How do you grip a protein surface crowded with positive charge? The site here, on a DNA-binding protein from Halococcus, spreads lysines and arginines across helices, strands and loops, with tyrosines, threonines and a histidine among them. A binder has to fit this mixed surface while making up for the water it strips from polar groups.

The target sequence is: MSVNDYSDTGDESMLDTPDGPRPLVDLTGFQRDILFVLISLDGSNPSGTDVKRHLRETYGEAINHGRLYQNLRDLVDDGLVEKRPVDGRTNAYRVSPAARDRLESHTAWGECCLLALETEGTGRDGG

Our binder is a 119-residue nanobody, which starts as: QVQLAETGGGLVQPGGARTLSCAASESDIYFDVMGWYRQAPGKPRELVAEIEDDGSTEYGDSLKGRFTISRDNAANTVNLQMNNLAPEDTALYYCNALRDSPTGIYDYWGQGTQVTVSS

Here is the predicted structure of the unmutated complex.
């Protein structure tokens, strides 16, 4: 058993525990990007085509609508995205509270990984 | 039950032009995306062009500048203007429409219209 699992030594490293930050291992990069786009559009009641447009701008290339909408359906089915009607025809998408927590955990995990790479060499005075 | 009907296919000479049109059987259905795909024998189906409900467009990589997509939301139709046609544009052209409704995402396809470019 690792002696650093619960940070009872004051280590504070979240990478060493099972309840620390975790990457989005069950999502594709495209699905992760959909979640981040929805976060960035929060408050504007984004439709599927709003997400498509934003991804197109971000990727610099066309976004296949079948690929996008299949992934939106998957995210809704998994409880990571919420879909609701807005004005009788237009649907809005929003990241669920659980998915928001998971995005925060993913970014924290990535940040911890980058810091661990820097400290493996000699210490913390590297930039 | 939504059906998409393509028109405008046929034989055209190299360098020629043609407009494909597609109409939905129910004019009061809202489509989030409408578009055109094509498939030549023995090749995978590929995006030609698509247009979103806000007028935003996307085109297949090699088709920009020669093809123009437009839609008429009141008539629930989508059109593809094809210019400077070449033998490599010979294919079965499919109309496509996607509806993102509260109960599901529905993807509709026409039966296709043949465009043949030959001298």
């Amino acid at each position: 058993m690792s002696v650093n699992d619960y940070s009872d030594t004051g280590d504070e490293s979240m990478l060493d525990t099972p309840d620390g930050p975790r990457p989005l291992v069950d999502l594709t990069g495209f699905q992760r990007d959909i979640l981040f786009v929805l976060i960035s559009l929060d408050g504007s009641n984004p439709s599927g085509t709003d997400v498509k447009r934003h991804l197109r701008e971000t990727y610099g290339e066309a976004i296949n609508h079948g690929r996008l909408y299949q992934n939106l359906r998957d995210l809704v089915d998994d409880g990571l995205v919420e879909k609701r009607p807005v004005d009788g025809r237009t649907n809005a998408y929003r990241v669920s509270p659980a998915a928001r927590d998971r995005l925060e955990s993913h970014t924290a995990w990535g940040e911890c990984c980058l810091l661990a790479l820097e400290t493996e060499g000699t210490g913390r005075d590297g930039g | 039950q939504v059906q998409l009907a393509e028109t405008g296919g046929g034989l055209v000479q190299p360098g020629g032009a043609r407009t494909l049109s597609c109409a939905a059987s129910e004019s009061d259905i809202y489509f989030d995306v409408m578009g055109w795909y094509r498939q030549a024998p023995g090749k995978p189906r590929e995006l030609v062009a698509e247009i979103e409900d806000d007028g935003s467009t996307e085109y297949g990589d090699s088709l920009k500048g020669r093809f123009t997509i437009s839609r008429d939301n009141a008539a629930n139709t989508v059109n593809l203007q094809m210019n400077n046609l070449a033998p490599e544009d010979t294919a079965l052209y499919y109309c496509n429409a996607l509806r993102d409704s509260p109960t599901g995402i529905y993807d509709y396809w026409g039966q296709g219209t043949q465009v043949t470019v030959s001298s």

Residues are numbered sequentially along each chain, without an antibody numbering scheme, and CDR1, CDR2 and CDR3 are the nanobody's binding loops. Each variant makes one swap in the parent sequence, the best design up to that point. All structures and binding effects are computed, not measured, and could be mistaken.

## Arginine at 58

Should we expect E58R to leave binding intact, or change it? The prediction is a change, and much for the worse.

In the parent sequence, CDR2's E58 forms salt bridges with the target's K52 and R56 and rests against R56 and A62. With arginine there, no reliable bound arrangement emerges. The likely reason is that a positive side chain now faces positive neighbours, turning attraction into repulsion. E58 stays.

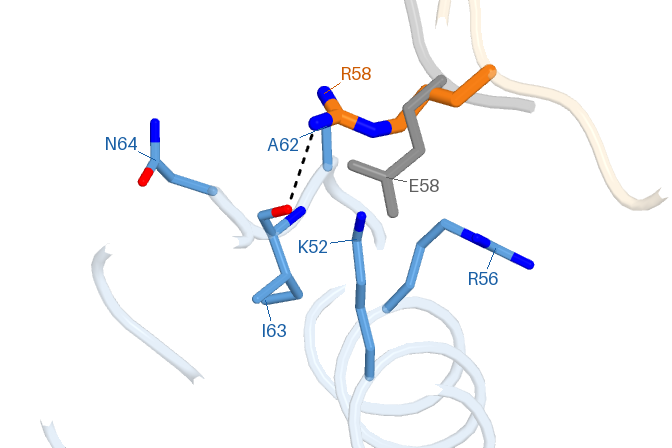
E58R near the target's K52, R56 and A62, with the old side chain in gray, the new one in orange and target residues in blue. The close-ups each come from a single predicted structure, whose polar contacts are dashed; some don't hold up in repeat predictions, and the text doesn't count them.

## Histidine at 30

Does Y30H make the nanobody bind better? No, predicted binding stays about the same.

Y30, in CDR1, lies against R89 in a target loop. Histidine keeps that contact, adds a hydrogen bond to R89 and touches the target's T90, while the binder's V33 loses touch with the target's H65. The gains may offset the loss, or they may all matter little. We keep tyrosine.

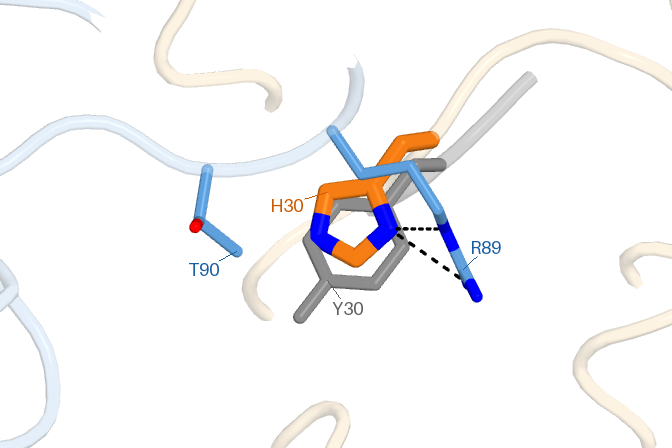
Y30H beside the target's R89 and T90.

## Threonine at 100

If the binder carried D100T, would its binding get stronger? No, it is predicted to weaken sharply.

D100 is a busy CDR3 residue. It sits against the target's Y69 and Y93, forms a salt bridge with K83, hydrogen-bonds to Y93 and makes a backbone hydrogen bond with N91. The threonine variant has no convincing docked structure. Threonine is polar but uncharged, and it branches close to the backbone, so it probably cannot reproduce this network. The swap is dropped.

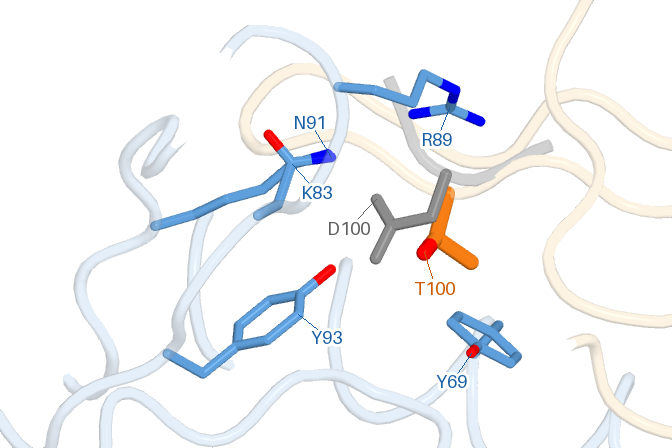
D100T laid onto the earlier design's pose, among the target's Y69, K83, N91 and Y93.

## Isoleucine at 33

Does V33I make this a weaker binder? Not weaker; it is predicted to be far stronger.

CDR1's V33 touches only H65 on the target. Isoleucine, one carbon larger, keeps H65 and also reaches the target's T49 and K52, while the binder's Y30 picks up a contact with T90. The extra carbon plausibly fills a gap between helical residues. Even a charged surface has greasy parts, such as threonine's methyl group and lysine's long stem. V33I becomes the parent sequence.

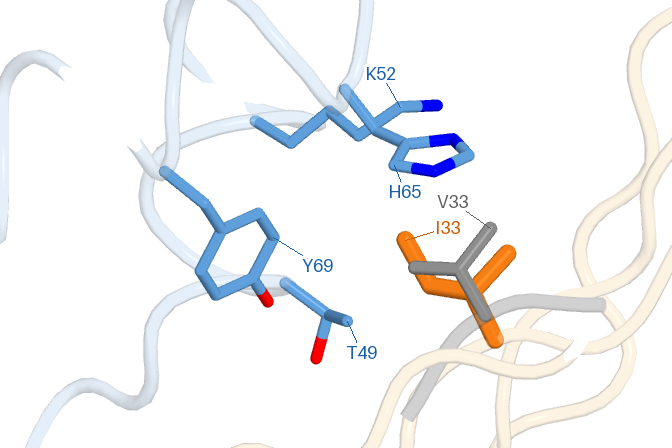
V33I with the target's T49, K52, H65 and Y69.

## Asparagine at 58

Should we expect E58N to preserve binding, or shift it? The prediction leaves it essentially intact.

Asparagine gives up the binder's salt bridges from this position to the target's K52 and R56, along with the packing on R56 and A62, and makes just a hydrogen bond to R56. A neutral polar group apparently suffices, which suggests that arginine's trouble lay more in what it introduced than in the loss of glutamate. With nothing gained, E58 remains.

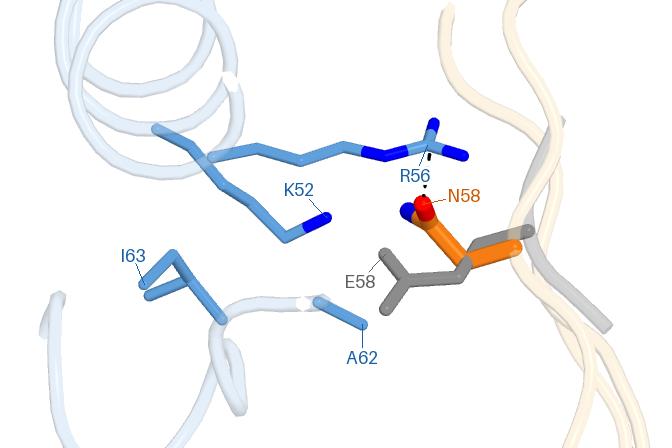
E58N near the target's K52, R56, A62 and I63.

## Leucine at 52

Does E52L improve binding to the target? Yes, predicted binding goes up.

In the current parent sequence, the binder's E52, in CDR2, touches the target's T49 and forms salt bridges with its K52, R53 and R56. Leucine surrenders those charge pairs and packs against T49 and R53. Elsewhere, the binder's D107 gains a hydrogen bond to the target's H65, while the binder's E50 loses its own.

Why might that trade pay? Salt bridges must repay the cost of pulling water off their charges, whereas leucine can cover threonine and an arginine stem cheaply. That is an inference, and the shift around H65 may contribute too. The parent sequence is now V33I+E52L.

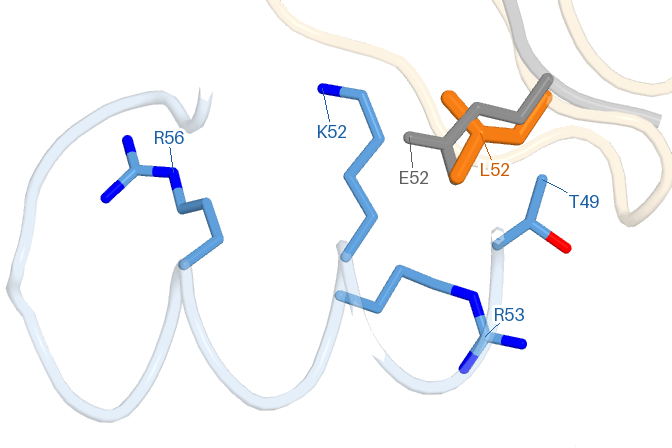
E52L alongside the target's T49, K52, R53 and R56.

## Glycine at 101

With S101G, would the binder hold on more tightly? No, binding is expected to stay about level.

CDR3's S101 makes a backbone hydrogen bond with the target's K83, and glycine makes it too, so the serine side chain seems dispensable. The binder's P102 slips off the target's N91 and its L52 gains contact with the target's K52, to little net effect. Serine is retained.

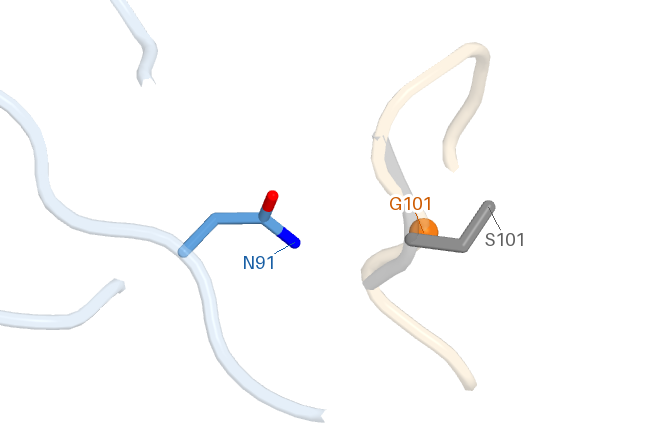
S101G near the target's N91.

## Leucine at 100

Is the D100L variant a weaker binder? Yes, far weaker by prediction.

As with threonine, no dependable complex forms in the model. Leucine has roughly aspartate's branching shape and might seem a good neighbour for the target's Y69 and Y93, but its side chain can neither pair with K83 nor hydrogen-bond to Y93. The hydrophobic trade that helps at binder position 52 does not transfer to this pocket, so D100 stays.

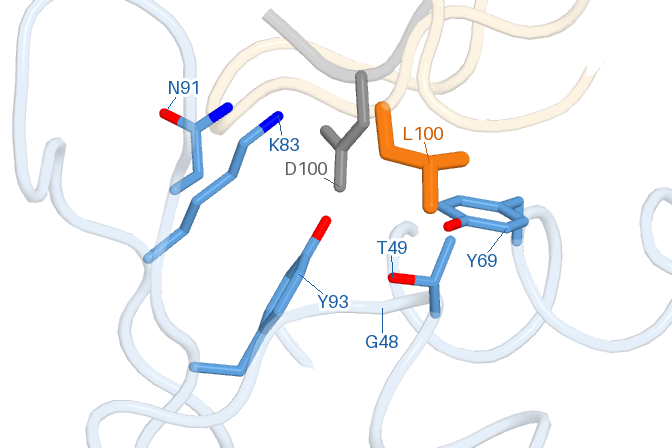
D100L laid onto the earlier design's pose, with the target's Y69, K83, N91 and Y93 around it.

## Glutamate at 30

Should Y30E leave binding as it is, or alter it? In the prediction, it stays much as it is.

The binder's Y30 now lies against the target's R89 and T90. Glutamate lets go of T90 but keeps R89 and forms a salt bridge with it, and the binder's L52 also touches the target's K52. Tyrosine, histidine and glutamate all fare alike here, perhaps because an arginine on a loop can adapt to different partners. Y30 is kept.

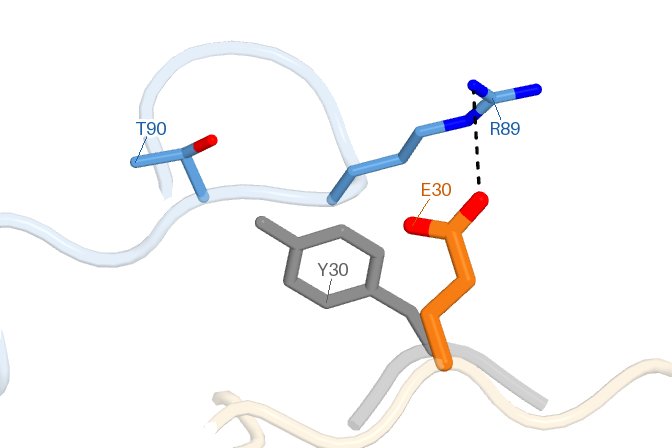
Y30E next to the target's R89 and T90.

## Proline at 104

Does G104P give better binding? No, the variant is predicted to bind worse.

CDR3's G104 only grazes the target's K83, and proline makes no lasting contact at all. The changes appear elsewhere: the binder's P102 moves from the target's N91 to P85, its I105 loses a backbone hydrogen bond with R73, and its L52 gains the target's K52. Proline's ring restricts the backbone, so it may push CDR3 into a less suitable shape. Glycine stays.

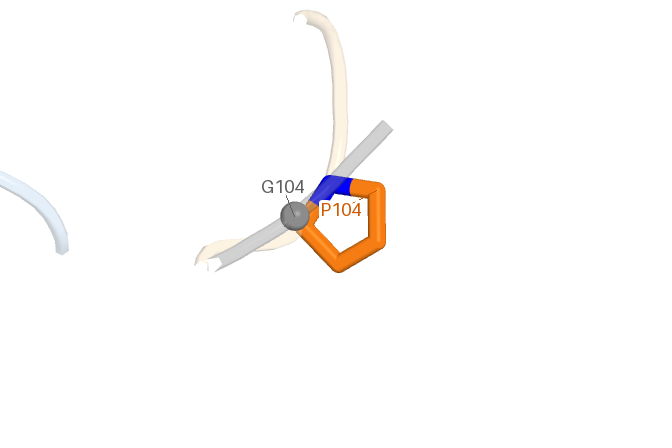
G104P, with no target residue close enough to be drawn.

## Lysine at 58

If the binder carried E58K, would binding strengthen? No, it is predicted to weaken instead.

In this parent sequence, E58 pairs with the target's R56 and touches A62. Lysine keeps only A62. The target's R56 turns to the binder's E50 and S56, while the binder's L52 trades the target's R53 for K52 and its I105 loses the backbone bond with R73. Taken with arginine's large setback and asparagine's neutral result, this points to positive charge as the liability. The swap is not kept.

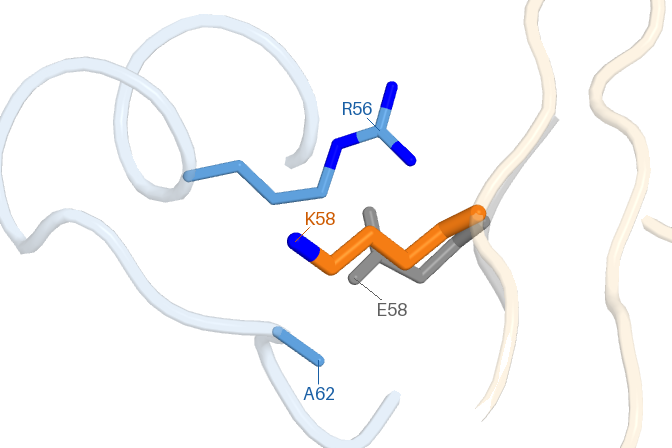
E58K by the target's R56 and A62.

## Glutamate at 100

Does D100E weaken the binder? Yes, predicted binding is much weaker.

Glutamate keeps the negative charge and adds one carbon. It packs against and hydrogen-bonds to the target's Y69, N91 and Y93, yet the salt bridge with K83 is gone. The binder's S101 switches its backbone bond from K83 to N91, its P102 shifts from N91 to P85, and its Y30 leaves T90.

So charge alone is not enough, and a well-connected side chain can still be a poor fit. With threonine and leucine also faring badly, the pocket seems to need an acid at exactly aspartate's reach. D100 remains.

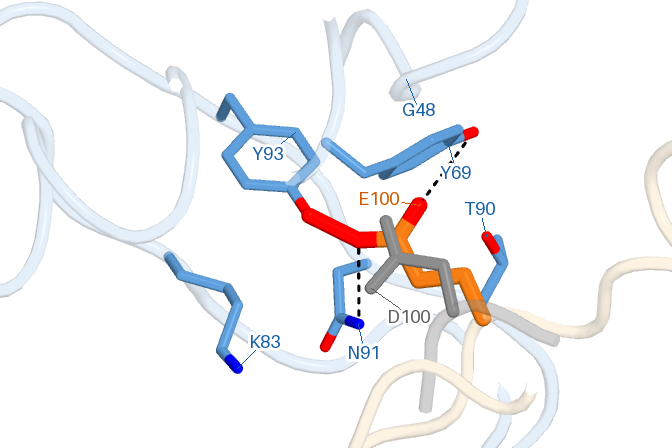
D100E among the target's Y69, K83, N91 and Y93.

## Glutamate at 32

Should we expect D32E to change binding? No, the prediction leaves it roughly intact.

CDR1's D32 just brushes the target's T49 and Y69, and the longer glutamate settles against T49. The binder's E50 regains its hydrogen bond to the target's H65, while its L52 loses R53. The same lengthening that is so costly at position 100 passes quietly here, probably because D32 is only loosely engaged. We keep aspartate.

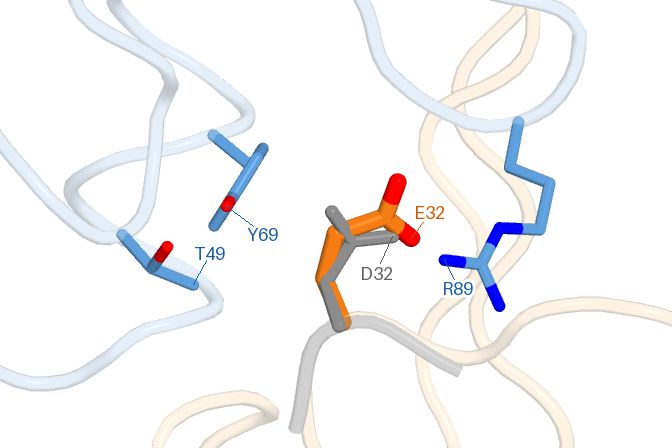
D32E near the target's T49, Y69 and R89.

## Serine at 104

Does G104S help the nanobody bind? No, modelled binding hardly moves.

Like glycine, serine only skims the target's K83, and the other contacts are unchanged. This CDR3 position therefore has room for a small side chain, which fits the idea that proline's problem is its rigid ring. G104 is retained.

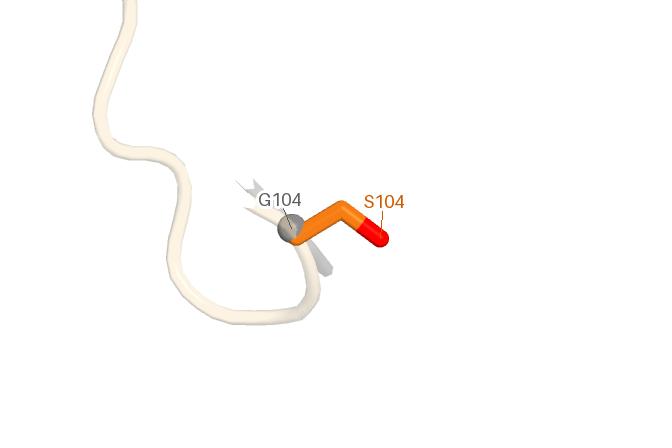
G104S, with no target residue near enough to appear.

## Valine at 105

Would I105V make binding stronger? No, it is predicted to stay about the same.

CDR3's I105 lies against the target's Y69 and R73 and makes a backbone hydrogen bond with R73. The shorter valine keeps only Y69. The R73 contacts thus appear expendable, so losing that bond is unlikely by itself to explain the G104P or E58K results. I105 stays.

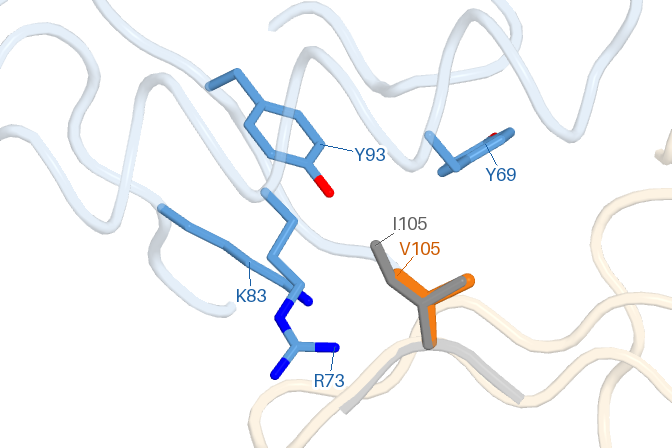
I105V with the target's Y69, R73, K83 and Y93.

## What this target wants

The best design overall is V33I+E52L, predicted to bind far better than the starting nanobody, with a confidently modelled interface.

Its sequence is: QVQLAETGGGLVQPGGARTLSCAASESDIYFDIMGWYRQAPGKPRELVAEILDDGSTEYGDSLKGRFTISRDNAANTVNLQMNNLAPEDTALYYCNALRDSPTGIYDYWGQGTQVTVSS

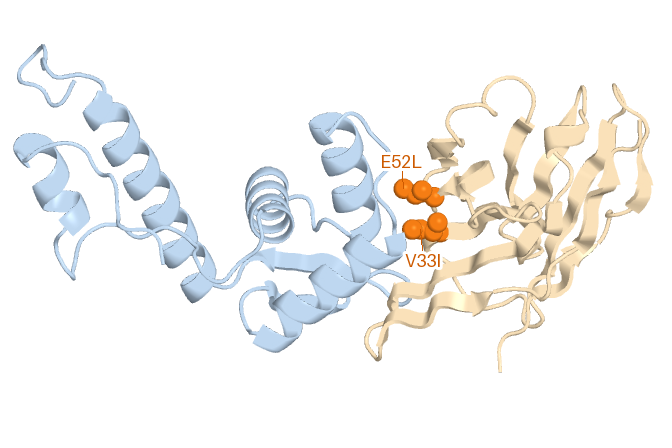
The whole final complex, with the target in pale blue, the binder in pale orange and the V33I and E52L side chains as orange spheres.

The predictions favor a precise polar anchor together with hydrophobic packing. The anchor is the binder's D100, set among the target's Y69, K83, N91 and Y93. The packing comes from isoleucine at 33, against the target's T49, K52 and H65, and leucine at 52, against its T49 and R53.

Around these, the binder's E50, D54 and E58 pair with the target's K52, R53 and R56, respectively, and its Y37, L98 and D107 meet H65. Of those binder residues only E58 is varied, and a neutral asparagine serves about as well. Binder positions 30, 32, 101 and 105 tolerate the swaps tried, without predicted gain.

The predictions argue against positive charge at binder position 58, proline at 104, and trading D100 for a neutral residue or a longer acid. On this positive surface, they favor an acid where it fits exactly, and a branched hydrophobic side chain where it can cover the target's T49 and the stems of its charged neighbours.